Designing a minibinder against a PaaI family thioesterase

The binder covers a surface of this PaaI family thioesterase where an exposed strand edge runs beside a helix and nearby loops. The strand offers backbone hydrogen bonds, and the helix a largely nonpolar patch. All structures and binding outcomes here are computed predictions, not laboratory measurements.

Target sequence: MPWGNAIIGLRNPIAPPLVIERNRDGSVWCDVELGAAYEGPPGCLHGGISALILDQLLGATAHRPAQPAFTGTLTVRYQRPTRLGRVHGEARVVRHDGVKTYAVGHLENGEGIMVVAEGVFVRPAGRA

Starting binder, 64 residues: SKPTLTVDIKREGNDIIITITPSGDSEFNFSDALLAVIRKNPDLFNPTKLELRFEDKKATIIIS

Structure prediction before any mutation:
């Protein structure tokens, strides 16, 4: 009985739950299995879902426990279709500039990189 | 009053420009805005580029 997949998938898509891992150098990664619920073009991931994943992943590079960050800008470039299935994401900081964090990242699978992104994430101004 | 989102969609050349403005004092984020766009366009979303800017409590999404 596929009630979970049929109900969640094509009729009411939800953001994929991500488990984002952080390396000691502040870079982050995730692995996620993306099935038919996230299909856009036939056999491929909806481009909006790619952007959603990358926003969360790049944003995680800027997040700090007492100082959360929000997206100022995000640019996503689609180099080739992302097949449904296993997808690996990585992101890292390019630089910090005051309350802004400049980050880059990408999505890949066994055939290579499909989507790249860059973004600026802002932590609210704080008082020391 | 209760929060709502005003969504304006227009085409300028090959670009689709989506402007999302919250009403009242509510805040929203990129994920909420993008999910709304995905729900309205489930079939084919095959852009070359997607740009998001979040300025003056408005989200602007440009899809090429």
């Amino acid at each position: 009985m596929p009630w979970g997949n049929a109900i969640i998938g094509l009729r009411n898509p939800i953001a994929p739950p991500l488990v984002i891992e952080r390396n000691r150098d502040g870079s982050v990664w995730c692995d996620v299995e993306l099935g038919a619920a996230y299909e856009g073009p036939p056999g491929c991931l909806h481009g909006g879902i790619s952007a959603l994943i990358l926003d969360q992943l790049l944003g995680a590079t800027a997040h700090r426990p007492a100082q959360p960050a929000f997206t100022g800008t995000l640019t996503v470039r689609y180099q080739r279709p992302t097949r449904l299935g296993r997808v690996h994401g990585e992101a890292r900081v390019v630089r910090h500039d005051g309350v802004k964090t400049y980050a880059v990242g990408h999505l890949e699978n066994g055939e290579g990189i499909m989507v790249v992104a860059e973004g600026v994430f802002v932590r609210p101004a704080g008082r020391a | 009053s209760k929060p709502t989102l005003t969504v304006d969609i227009k085409r300028e050349g090959n670009d689709i420009i989506i402007t999302i403005t919250p009403s009242g004092d509510s805040e929203f984020n990129f994920s909420d805005a993008l999910l709304a766009v995905i729900r309205k366009n489930p079939d084919l979303f095959n852009p070359t580029k997607l740009e998001l800017r979040f300025e003056d409590k408005k989200a602007t999404i440009i899809i090429s």

Initially, the binder's third strand pairs with the target strand from Gly72 to Tyr78. The binder's helix lays Phe30, Leu34, Leu35 and Ile38 over the patch around target Ala51 and Leu52, and the following loop passes target His46. Each round alters the template, meaning the best design so far.

Round 1 changes phenylalanine 30 to tyrosine, proline 42 to valine and lysine 49 to tryptophan. Predicted binding is sharply reduced. In the template, Phe30 rests against target Asp55 and Leu74, Pro42 grazes target His46, and Lys49 lies across target Thr75 and Arg77. The variant cannot be placed reliably, leaving the cause open.

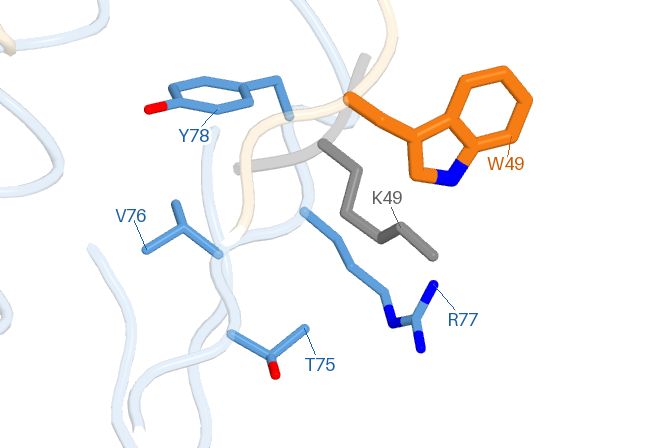
Lysine 49 to tryptophan, overlaid on the template near target Thr75 and Arg77, with the old side chain gray, the new orange and target residues blue. In every panel, a dashed line is a polar contact in that particular model; the description keeps to bonds found in a majority of the models.

Round 2 changes proline 42 to alanine and leucine 44 to tyrosine, and predicted binding is greatly reduced. These loop residues only brush target His46 and Pro41, respectively, yet no dependable complex emerges. Such light contacts do not explain the loss.

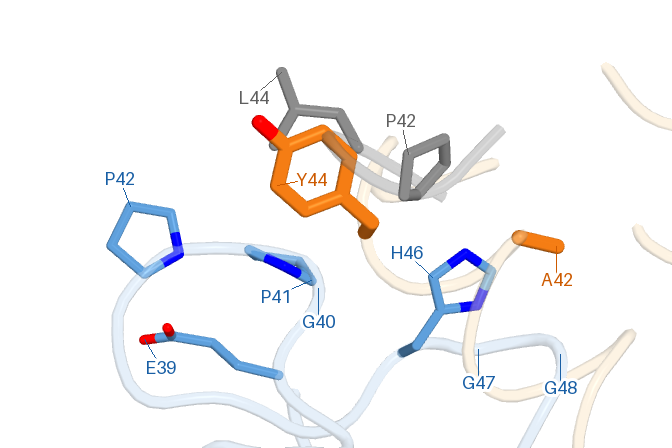
Proline 42 to alanine and leucine 44 to tyrosine, overlaid near target Pro41 and His46.

In round 3, leucine 34 to glutamate and asparagine 46 to phenylalanine leave predicted binding much reduced. Binder Leu34 covers target Ala51 and Leu52, while the loop's Asn46 skims target Pro41. The variant's placement is uncertain, but burying a charge on that nonpolar patch would plausibly be costly.

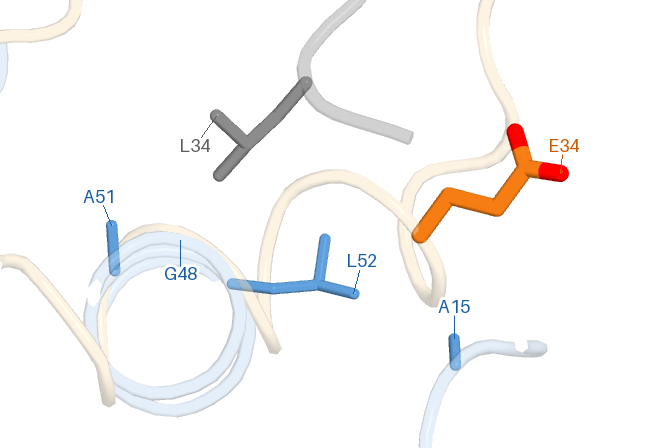
Leucine 34 to glutamate, overlaid near target Ala51 and Leu52.

Round 4 combines leucine 35 to phenylalanine, leucine 44 to aspartate and phenylalanine 45 to alanine. Predicted binding is strongly reduced, with no trustworthy model of the complex. In the template, Leu35 meets target Leu52, and Phe45 covers target His46, Gly47 and Gly48. Glycines let a ring approach the backbone closely, a fit that alanine probably cannot replace, though the other changes may contribute.

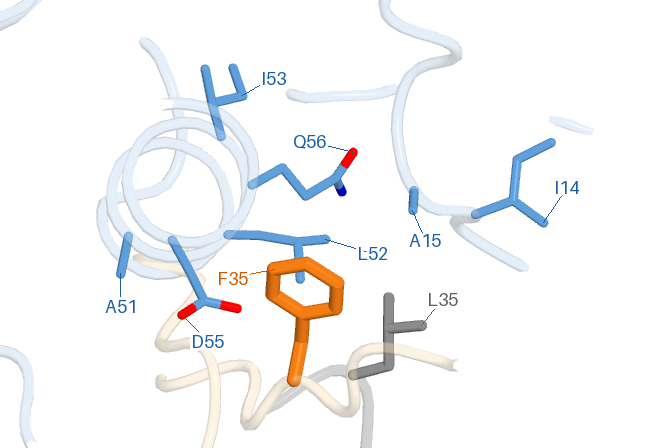
Leucine 35 to phenylalanine, overlaid near target Ile14, Ala15 and Leu52.

Round 5 changes proline 47 to glycine and phenylalanine 54 to valine. Predicted binding is improved, and this design becomes the template. The new glycine gives up most of proline's contact with target Tyr78, valine keeps the backbone hydrogen bond to target Gly72, and binder Leu50 gains contact with target Val76. A freer loop or a strand-favoring valine may help the paired strands settle.

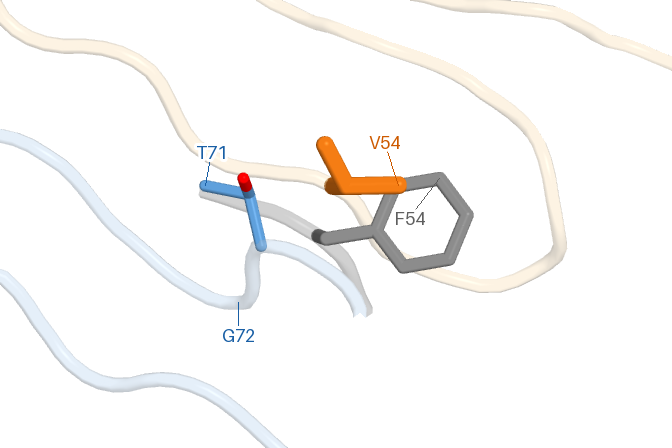
Phenylalanine 54 to valine, beside target Thr71 and Gly72.

Round 6 brings leucine 5 to tyrosine, alanine 36 to lysine and lysine 40 to tryptophan. Predicted binding is essentially unchanged, so the template stays. These positions, in the binder's first strand and helix, make no lasting contact with the target before or after.

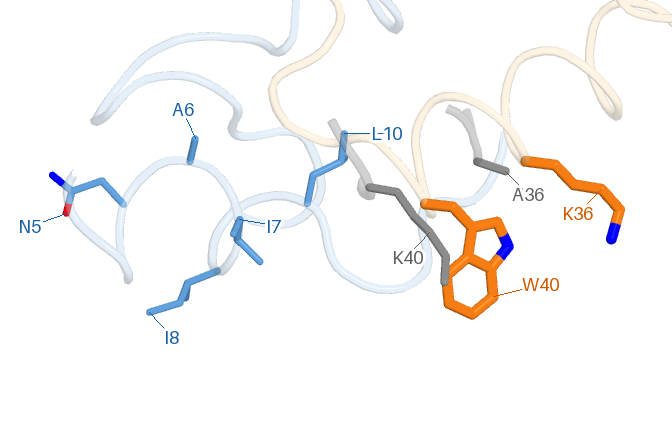
Lysine 40 to tryptophan and alanine 36 to lysine, with target Ile7, Ile8 and Leu10.

With leucine 50 to glutamine and leucine 52 to threonine in round 7, predicted binding is reduced. Both strand residues keep their backbone hydrogen bonds, and threonine still touches target Leu74. Glutamine, however, trades leucine's packing against target Ala51, Val76 and Tyr78 for a hydrogen bond to that tyrosine. The bond may not repay the cost of drawing a polar group out of water.

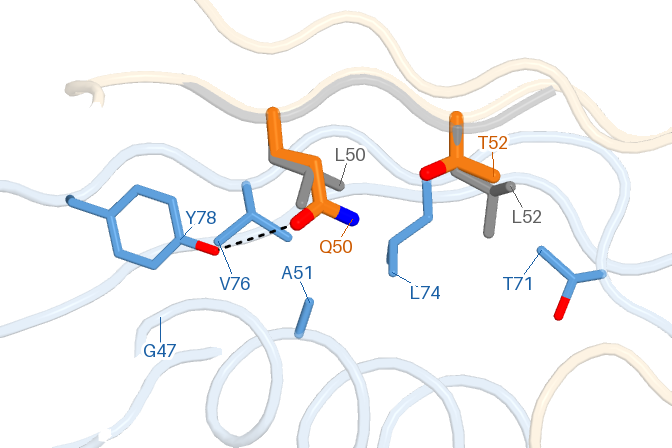
Leucine 50 to glutamine and leucine 52 to threonine, facing target Leu74, Val76 and Tyr78.

Round 8 changes lysine 49 to leucine and leucine 50 to tyrosine. Predicted binding is severely reduced, and the binder has no reliable placement. Removing a positive charge beside target Arg77 looks helpful, but tyrosine may be too bulky for leucine's place by target Ala51 and Val76. The two effects cannot be separated.

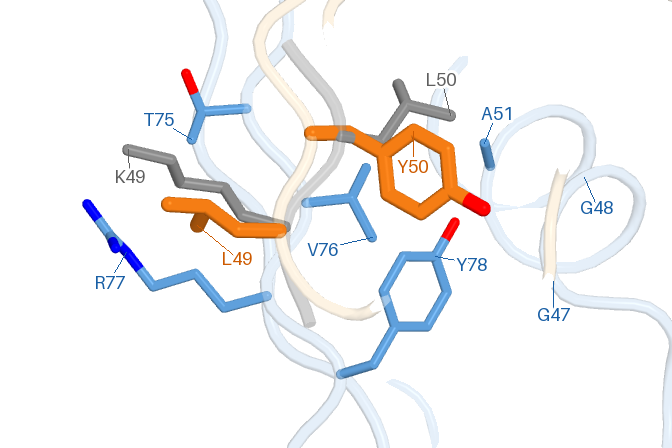
Leucine 50 to tyrosine and lysine 49 to leucine, overlaid near target Val76, Arg77 and Tyr78.

Round 9 pairs leucine 5 to valine with proline 42 to leucine, and predicted binding is greatly reduced, without a credible complex. Binder Leu5 has no steady target partner, whereas the backbone of this template's Pro42 hydrogen bonds to target His46. Valine, alanine and leucine there have each accompanied large losses, always alongside other changes, suggesting that proline's rigid ring shapes the loop.

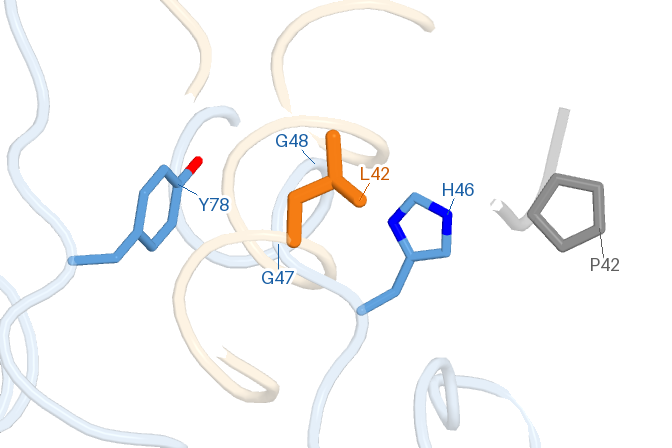
Proline 42 to leucine, overlaid near target His46 and Tyr78.

Round 10 changes leucine 35 to phenylalanine, phenylalanine 45 to serine and glutamate 51 to aspartate. Predicted binding is reduced, and the binder shifts. Its Phe35 reaches target Asn12 and Ile14 but leaves target Leu52, while Ser45 loses the ring's contacts with target His46 through Gly48. Binder Pro42 also loses its hydrogen bond. New bonds, from binder Asp51 to target Thr75 and binder Gly47 to target Tyr78, apparently do not compensate.

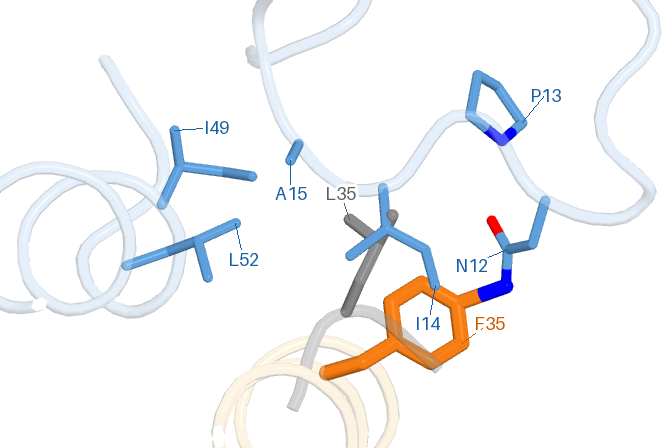
Leucine 35 to phenylalanine, with target Asn12, Ile14 and Leu52.

In round 11, leucine 35 to alanine and leucine 52 to serine give improved predicted binding, and both enter the template. Alanine keeps contact with target Leu52 while releasing target Pro13 through Ala15. Serine retains the strand pairing with target Leu74 and replaces side-chain packing with another hydrogen bond to its backbone. Binder Ser31 now bonds to target Asp55, and binder Phe30 and Leu34 gain contacts as Ile38 and Leu50 lose some. Smaller side chains may let the helix seat differently.

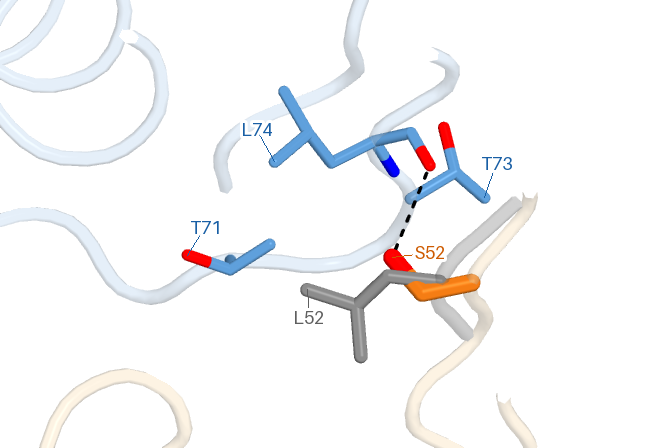
Leucine 52 to serine, beside target Thr71, Thr73 and Leu74.

Round 12 changes threonine 48 to glutamate, lysine 49 to glutamate and serine 52 to methionine. Predicted binding is sharply reduced. The strand pairing survives, and binder Glu49 even replaces a like-charge encounter with a salt bridge to target Arg77. Methionine leans on target Thr71 and Leu74 but lacks serine's extra bond, and binder Phe30 loses target Thr71. These contacts explain the large drop only partly.

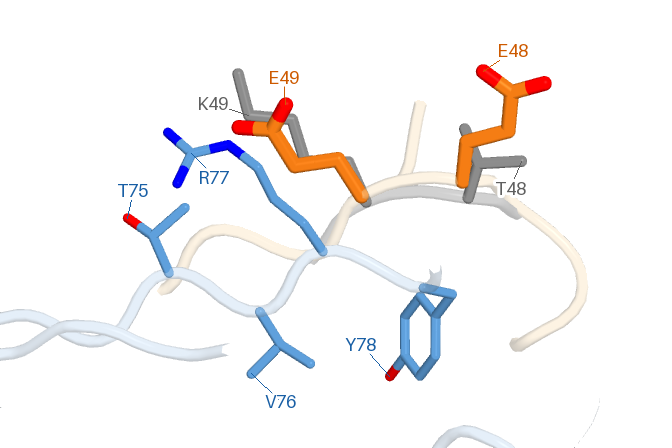
Lysine 49 to glutamate and threonine 48 to glutamate, near target Arg77 and Tyr78.

Round 13 combines aspartate 25 to glutamate, glutamate 51 to lysine and serine 52 to methionine, and predicted binding is reduced. Binder loop position 25 stays out of contact, and position 51 still only brushes target Leu74 and Thr75. Methionine again meets target Thr71 and forfeits the extra hydrogen bond.

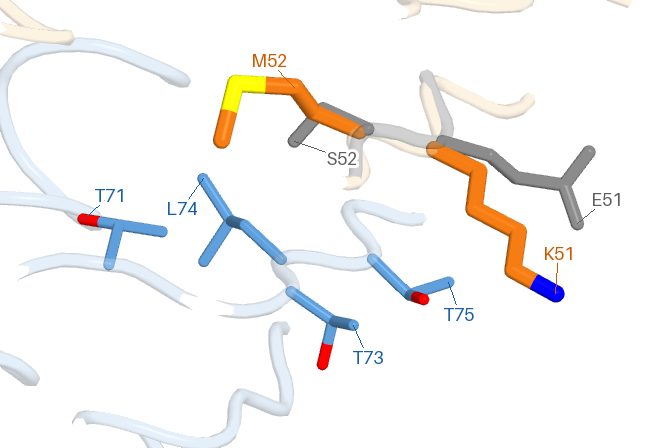
Serine 52 to methionine and glutamate 51 to lysine, near target Thr71, Leu74 and Thr75.

Round 14 makes only aspartate 25 to glutamate and glutamate 51 to lysine. Predicted binding is about the same, as are their contacts, and the template is kept. This singles out methionine as the damaging change in round 13, perhaps through the lost bond or through crowding near target Thr71.

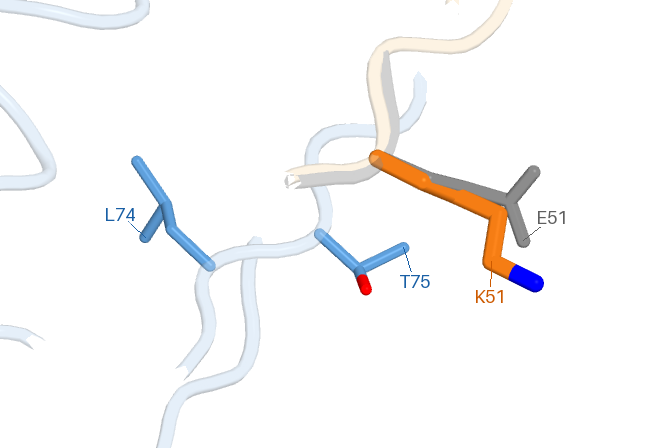
Glutamate 51 to lysine, beside target Leu74 and Thr75.

Round 15 changes lysine 2 to leucine, serine 31 to methionine and alanine 33 to methionine. Predicted binding is improved, and all three are carried forward. On the binder's helix, Met31 exchanges serine's hydrogen bond to target Asp55 for packing against target Leu52 and Gln56. Binder positions 2 and 33 make no persistent contact, so added burial by Met31 is the likeliest reason, though it is not tested alone.

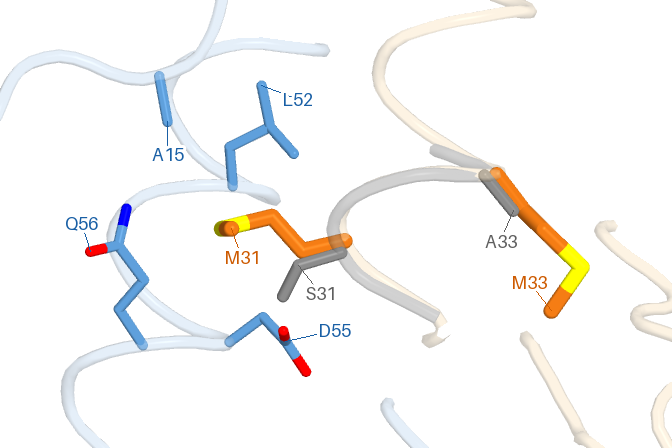
Serine 31 to methionine and alanine 33 to methionine, with target Leu52, Asp55 and Gln56.

Round 16 brings methionine 31 to threonine, arginine 53 to glutamate and valine 54 to glycine. Predicted binding is greatly reduced, and the binder sits in a different orientation. All three positions disengage, losing methionine's packing, arginine's contact with target Thr73 and valine's backbone bond to target Gly72. Flexible glycine may fray the strand, while threonine lacks methionine's reach.

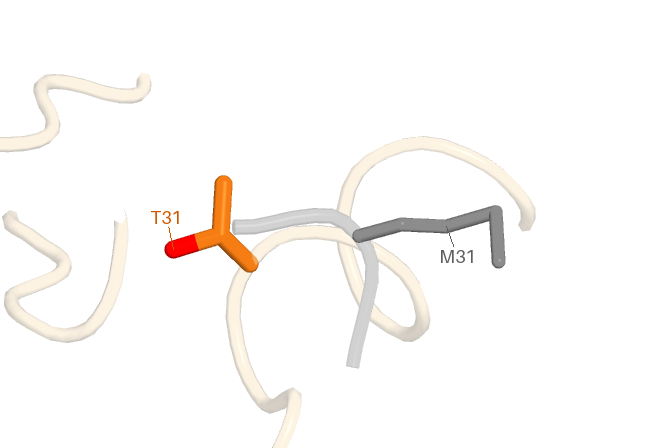
Methionine 31 to threonine, with the old binder superimposed on the new orientation.

The best design comes from round 15, with predicted binding much improved over the start. It carries Leu2, Met31, Met33, Ala35, Gly47, Ser52 and Val54, and its interface is modelled with confidence.

Final binder: SLPTLTVDIKREGNDIIITITPSGDSEFNFMDMLAAVIRKNPDLFNGTKLESRVEDKKATIIIS

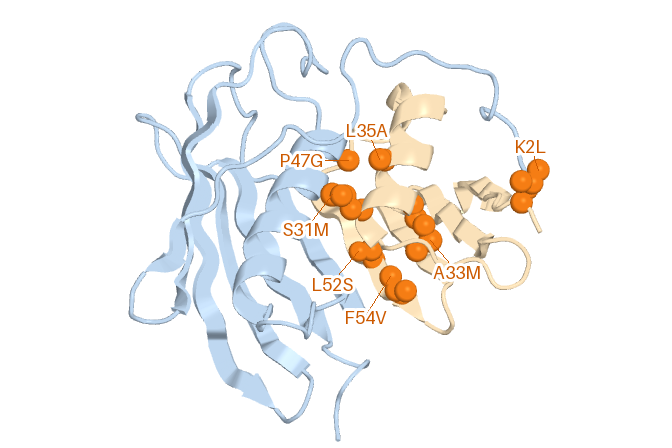
The final complex, with the target pale blue, the binder pale orange and side chains that differ from the start as orange spheres.

The predictions favor a binder strand whose positions 48, 50, 52 and 54 pair through their backbones with target Tyr78, Val76, Leu74 and Gly72. The best combination has nonpolar leucine at 50, small, hydrogen-bonding serine at 52 and valine at 54. Alongside it, they favor a nonpolar helix face of Phe30, Met31, Leu34, a small Ala35 and Ile38 over the patch around target Leu52. The binder's connecting loop fares best with proline at 42, an aromatic ring at 45 and glycine at 47.

The clearest thing to avoid is methionine at binder position 52. Grouped changes also argue against charge at 34, polar or bulky replacements at 50, small residues at 45 and losing proline at 42. On this surface, a new salt bridge or hydrogen bond does not ensure improved predicted binding when the surrounding fit is disturbed.